Side-chain swaps in a minibinder against a PqqD family chaperone

The target is a lasso peptide biosynthesis PqqD family chaperone from Amycolatopsis halotolerans: MATANDCVRAEKRELTLALQLSDHVTMTSVDDSVVLLDERKGRYWQLNSTAAGILRELVAGSRPEDLRDRLAAASGADRDTVERDMRDFVRQLQSAGLISGR

The starting binder has 93 residues: QFRDFLNQGEDDIYVYDLNRENAGIPWQEAEKFFNKKASEEEEEEFEQLRERYFSILEEADDEEELSEESREELVELLRILLEMIQEISEENQ

At the site, the binder's N-terminal loop lies against the target helices carrying Thr50, Asp85 and Phe89. A binder strand pairs with target Tyr44 and Gln46, and two binder helices cover the sheet around target Val30 and Leu37. All structures and binding outcomes here are computed predictions, not measurements. Each trial modifies the current lead, initially the starting binder.

1. F5D/Q8R. Binder Phe5 sits among target Thr50, Leu71, Ala77 and Val82, while Gln8 has no lasting contact. The calculation disfavors the pair, and it is dropped. The variant cannot be placed reliably. Putting a charge in a largely nonpolar pocket is a plausible cause, though the swaps are not separated.

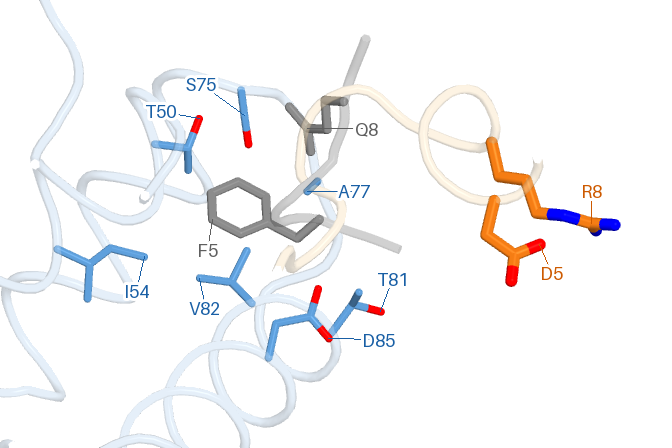
F5D/Q8R overlaid on the earlier pose, with old side chains gray, new ones orange, and target residues including Thr50, Val82 and Asp85 blue. Each close-up shows one of several predicted models, with close polar atoms joined by dashes; the text follows the consensus of the predictions, so the two can differ.

2. F5D/L6E/Q8N. Besides the same two positions, this changes binder Leu6, which rests against target Thr50, Ile54 and Phe89. The set is disfavored and discarded. Again no dependable pose emerges. Two new carboxylates would probably be costly to bury, especially beside target Asp85.

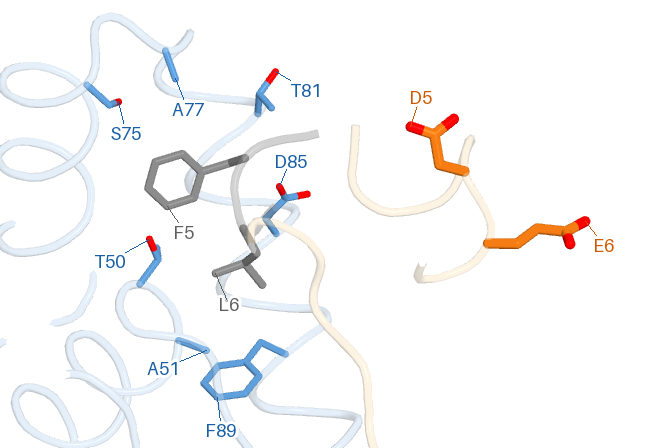
F5D and L6E overlaid on the earlier pose, near target Thr50, Asp85 and Phe89.

3. F2P/Y14E/Y16F. Binder Phe2 touches target Asp85, while Tyr14 and Tyr16 pair through their backbones with target Gln46 and Tyr44. The calculation is indifferent, so the current lead stays. Pro2 has no stable contact, but both strand hydrogen bonds survive and Phe16 still meets target Tyr44. Backbone pairing likely explains the strand's tolerance.

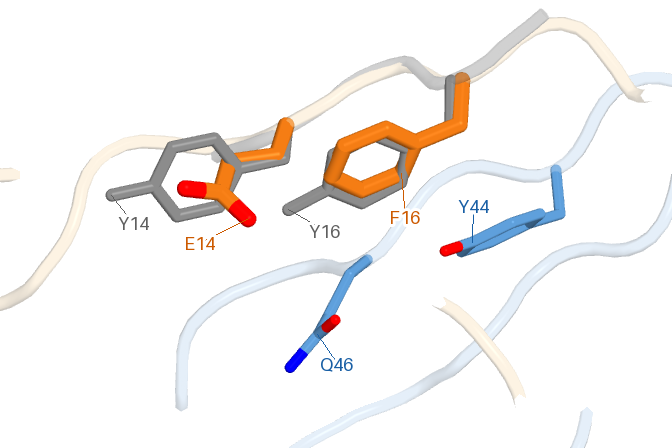
Y16F and Y14E beside target Tyr44 and Gln46.

4. D4A/I13L. Binder Asp4 forms a salt bridge with target Arg84 while lying near the like-charged Asp85, and Ile13 contacts target Leu47 and Phe89. This combination is disfavored and left behind. Its pose is too uncertain to read. Either the missing charge or the loss of a strand-friendly, beta-branched residue could be responsible.

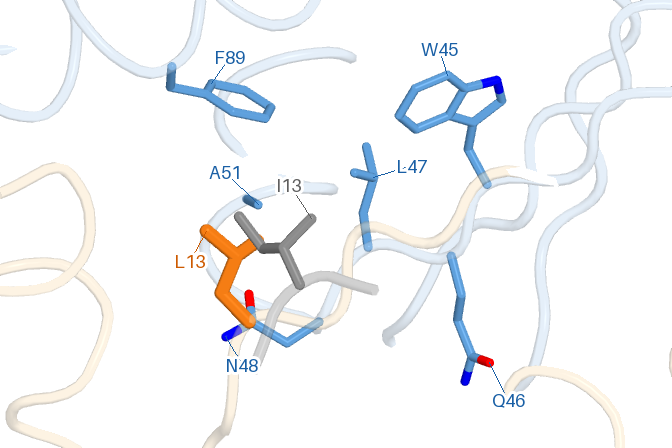
I13L near target Trp45, Leu47 and Phe89.

5. I25L/E29R. In the binder's first helix, Ile25 has no regular partner and Glu29 only grazes target Gln46. The result is essentially a tie, and neither swap is kept. Arg29 now leans on Gln46 and Leu25 stays out of contact, so an added contact need not bring a predicted gain.

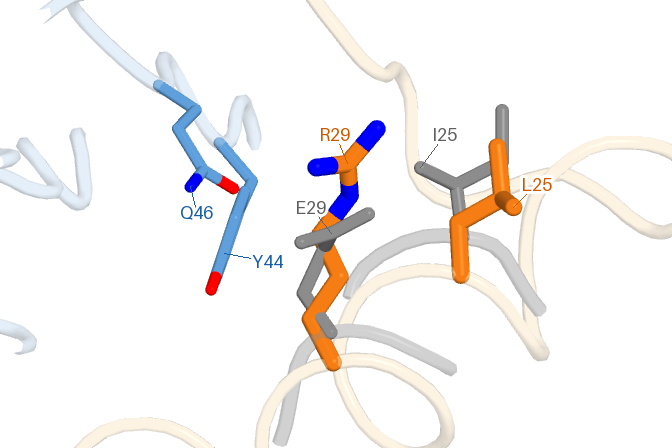
E29R and I25L with target Tyr44 and Gln46.

6. D11Q/Y16I/I56V. Binder Asp11 brushes target Asn48, Tyr16 pairs with and lies against target Tyr44, and Ile56 is off the interface. The calculation favors the trio, which becomes the current lead. Gln11 gains a backbone hydrogen bond to target Asn48, Ile16 preserves both Tyr44 interactions, and binder Phe2 reaches target Gln92, although the salt bridge from binder Lys36 to target Asp31 goes. The new bond or isoleucine's strand preference may help, but no swap is isolated.

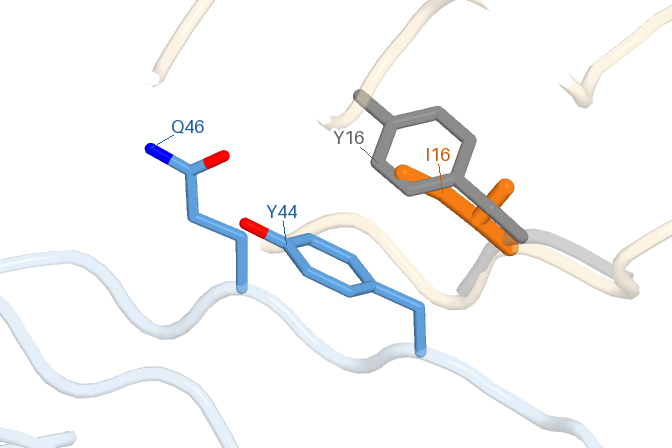
Y16I beside target Tyr44 and Gln46.

7. D12Y/R79H. Binder Asp12 hardly reaches target Gln46, and Arg79, in the third helix, lies against target Glu39. The calculation has no real preference, and the current lead stands. Tyr12 pairs its backbone with target Asn48 and contacts Ala51, Phe89 and Gln92, while His79 hydrogen-bonds to target Thr26 and Glu39. Binder Phe2, Gln11 and Ile13 each lose a contact, perhaps cancelling the gains.

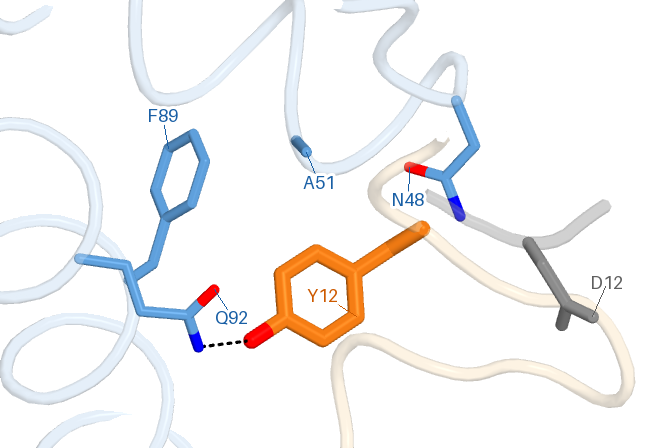
D12Y among target Asn48, Ala51, Phe89 and Gln92.

8. D17Q. Asp17, at the end of the binder strand, forms a salt bridge with target Arg43. The swap is neither favored nor disfavored, and Asp17 stays. Gln17 hydrogen-bonds to Arg43 and to the backbone of target Lys41 and Gly42, which apparently makes up for the charge pair.

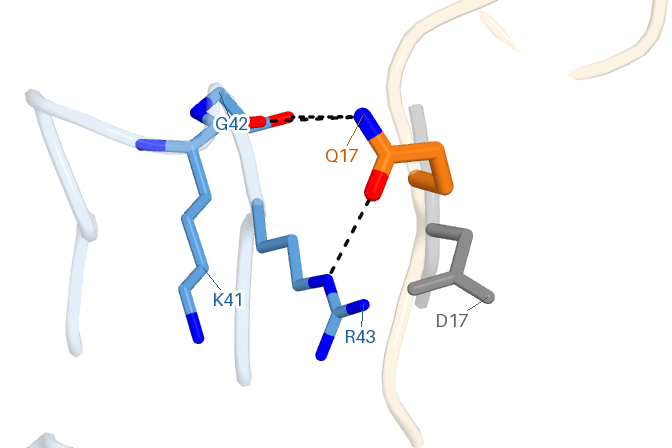
D17Q near target Lys41, Gly42 and Arg43.

9. D12A/Y14Q. Binder Asp12 skims target Gln46, which Tyr14 both pairs with and rests against. This pair is favored by the calculation and carried forward. Ala12 makes a backbone-to-backbone hydrogen bond with target Asn48 as Gln11 gives up its own bond there. Gln14 keeps the strand pairing, and Ile13 gains target Trp45. The loop may enter the strand more comfortably, though either swap could be responsible.

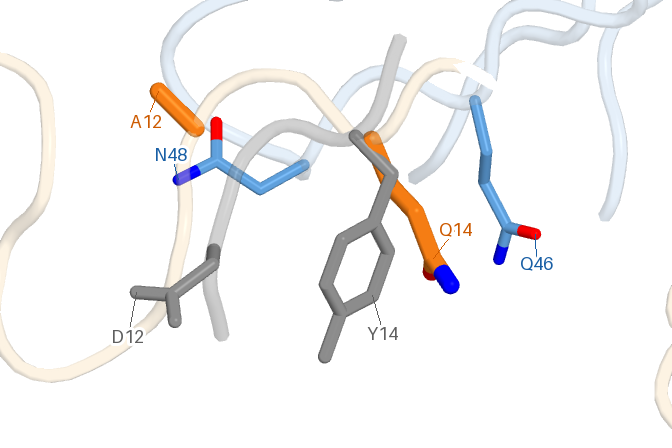
Y14Q and D12A beside target Gln46 and Asn48.

10. F5M/I13K. Binder Phe5 fills the pocket by target Leu71 and Val82, and Ile13 covers target Trp45, Leu47 and Phe89. The calculation disfavors the change, so it is not kept. Met5 leaves the pocket and binder Phe2 moves in. Lys13 retains only Trp45, and binder Ala12 and Gln14 lose their backbone pairing. Disturbing two hydrophobic anchors seems to shift the whole segment.

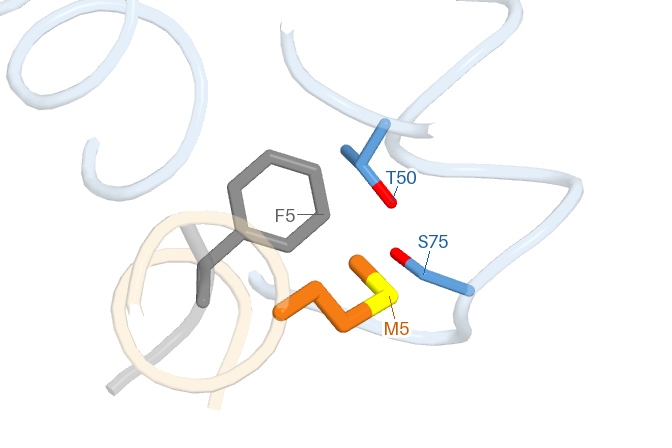
F5M near target Thr50 and Ser75, with the old binder overlaid on the new pose.

11. P26L. Pro26, in the binder's first helix, sits against target Tyr44. Leucine is strongly disfavored, and proline stays. Leu26 still touches Tyr44, but binder Phe33 loses target Val30. The larger side chain may push the helix out of position.

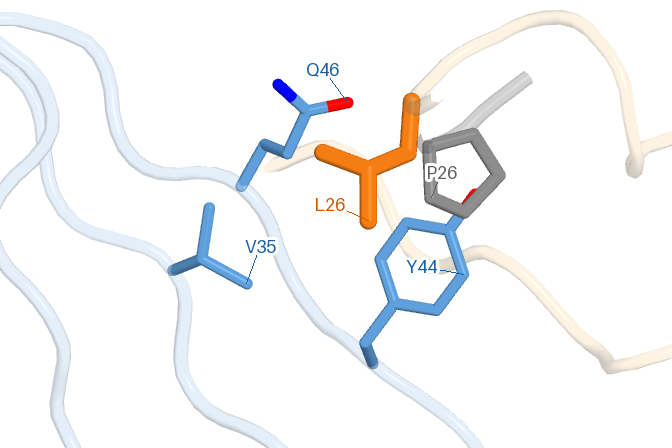
P26L with target Val35, Tyr44 and Gln46.

12. R3L/L18Y. Binder Arg3 contacts target Asp85, and Leu18 nestles against target Gly42 with a hydrogen bond between their backbones. The calculation disfavors these by a wide margin, and both are dropped. Leu3 adds target Phe89, while Tyr18 adds target Leu37 but loses the backbone bond. The ring may be too bulky for this spot, although R3L could share the blame.

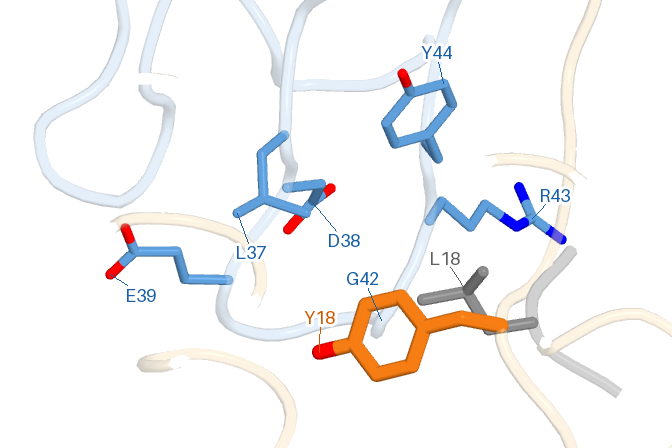
L18Y near target Leu37, Gly42 and Tyr44.

13. Q11P. In the current lead, Gln11 makes only glancing contact with target Asn48. Proline is favored and adopted. A backbone hydrogen bond to Asn48 returns at this position. Proline restricts backbone motion, so it may hold the loop in a suitable shape.

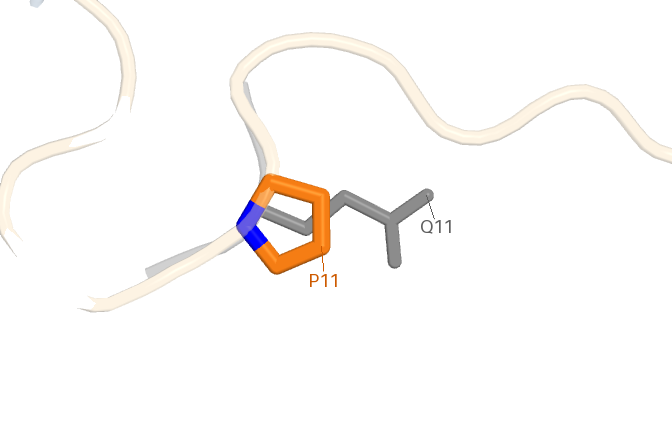
Q11P in the binder loop, with no target residue near enough to show.

14. F33I. Phe33, in the binder's first helix, covers target Val30. The calculation disfavors isoleucine, leaving the current lead unchanged. Ile33 still meets Val30, but binder Lys36 and Ile85 lose target Asp31 and Thr28, respectively. A beta-branched residue may fit this helix poorly.

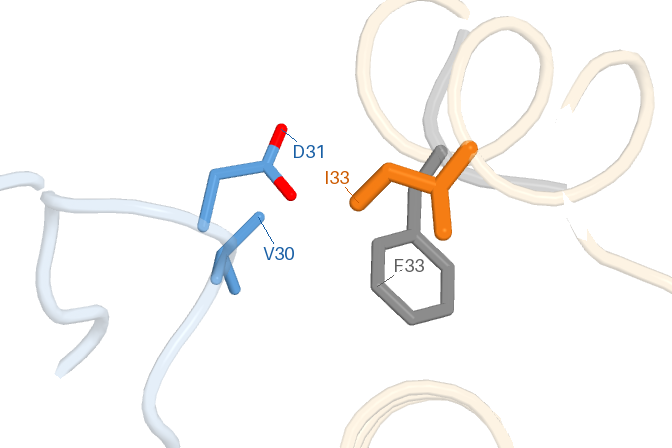
F33I beside target Val30 and Asp31.

15. F33L/Q86T. Binder Phe33 again starts on target Val30, while Gln86, in the third helix, grazes target Thr28 and Ser29. Favored by the calculation, this becomes the current lead. Leu33 reaches both Val30 and Val35 of the target, and Thr86 remains peripheral. Leucine's shape and helix preference plausibly help, though Q86T may contribute. The binder's Lys36 salt bridge disappears here too, so its loss alone is unlikely to explain trial 14.

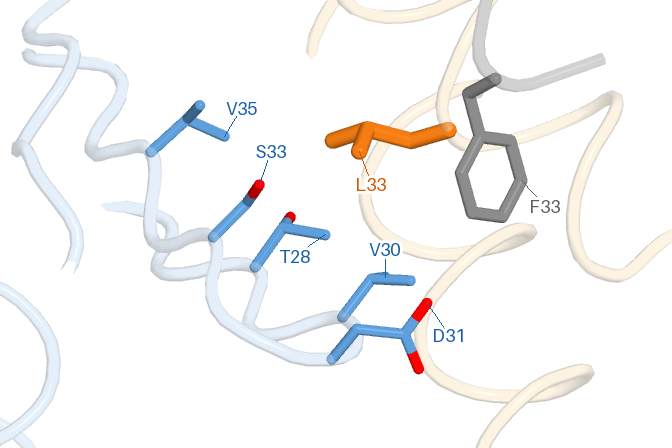
F33L among target Thr28, Val30 and Val35.

16. A12Q. Binder Ala12 pairs its backbone with target Asn48. Glutamine is heavily disfavored, so alanine remains. The pairing vanishes, and binder Leu6 and Glu10 also lose their hold on Asn48. Size alone is an incomplete explanation, since tyrosine made this bond in trial 7. The loop, now containing Pro11, may be less accommodating.

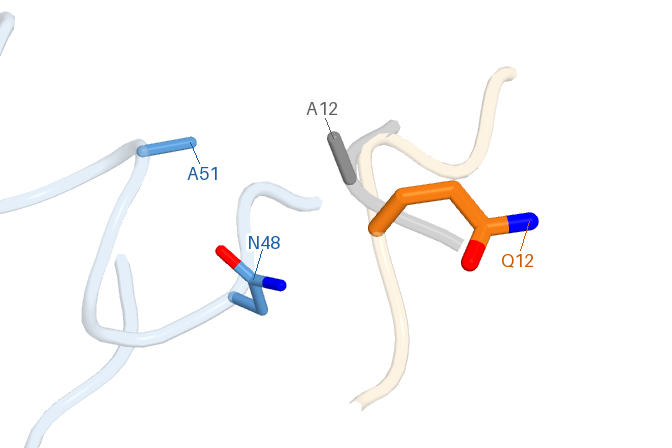
A12Q near target Asn48 and Ala51.

17. F2Y/D17P. Binder Phe2 now lies on target Asp88 and Phe89, and Asp17 bridges to target Arg43. The calculation strongly disfavors the pair, and it is set aside. Neither new residue keeps a stable contact, and binder Leu18 loses its backbone bond to target Gly42. Since Gln17 was tolerated, distortion by proline is a likelier cause than lost charge, with Tyr2 possibly adding to the cost.

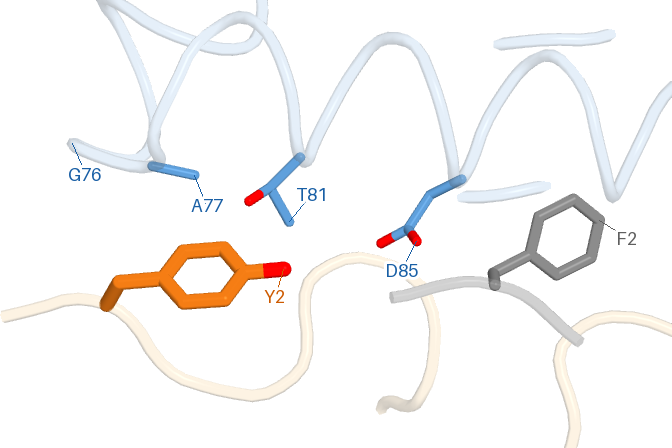
F2Y near target Ala77, Thr81 and Asp85, with the old binder overlaid on the new pose.

18. N35R. Asn35, in the binder's first helix, has no persistent contact with the target. The swap is sharply disfavored and not retained. Arg35 finds no partner either, while binder Phe2 loses target Asp88 and Phe89, and Val15 loses target Arg43. The contacts do not explain how this swap has so large an effect.

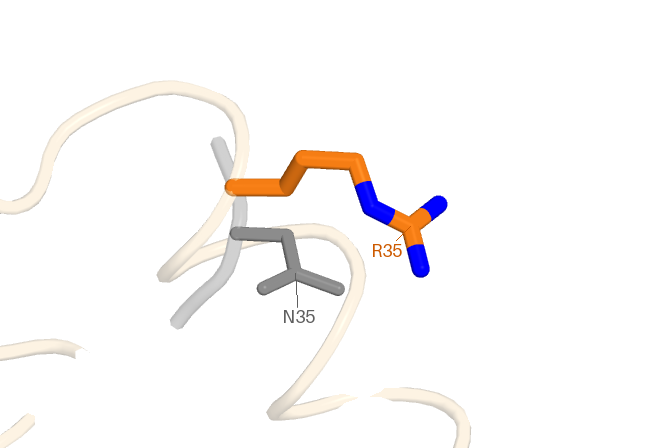
N35R with the old binder overlaid on the new pose and no target residue near enough to show.

The best design comes from trial 15. It carries D11P/D12A/Y14Q/Y16I/F33L/I56V/Q86T, and the calculation strongly favors it over the start: QFRDFLNQGEPAIQVIDLNRENAGIPWQEAEKLFNKKASEEEEEEFEQLRERYFSVLEEADDEEELSEESREELVELLRILLEMITEISEENQ

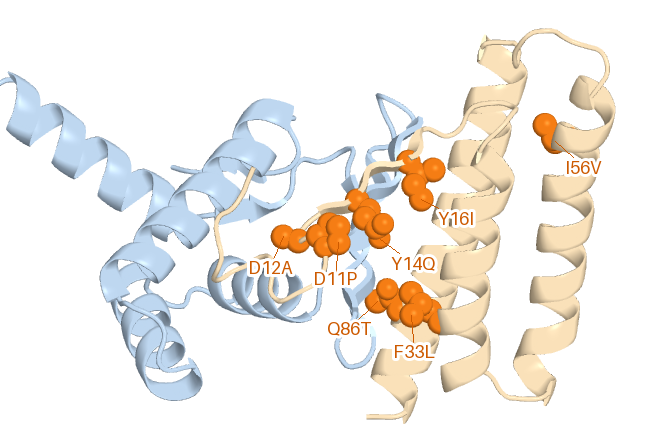
The final complex, with the target pale blue, the binder pale orange and side chains that differ from the start as orange spheres.

Against this target, the predictions favor hydrophobic anchors around a paired strand. Binder Phe5 fills the pocket by target Leu71 and Val82, Leu6 lies on target Ile54 and Phe89, and Ile13 meets target Trp45 and Phe89. Every variant placing a charge at these anchors is disfavored, though each also carries other swaps.

Binder positions 12, 14, 16 and 18 make backbone bonds to target Asn48, Gln46, Tyr44 and Gly42. The preferred entry to this stretch is Pro11 followed by Ala12. Positions 14 and 16 accept several side chains, and position 17 takes aspartate or glutamine facing target Arg43. Variants with Gln12, Pro17 or Tyr18 lose backbone pairing and fare much worse.

Over the target's sheet, the predictions favor a compact Pro26 against target Tyr44 and Leu33 against target Val30 and Val35, and argue against Leu26, Ile33 and Arg35. Binder Leu78 and Leu82 complete the nonpolar cover over target Leu37, though neither is varied. Overall, preserving the anchors and backbone pairing appears to matter more for predicted binding than adding side-chain contacts.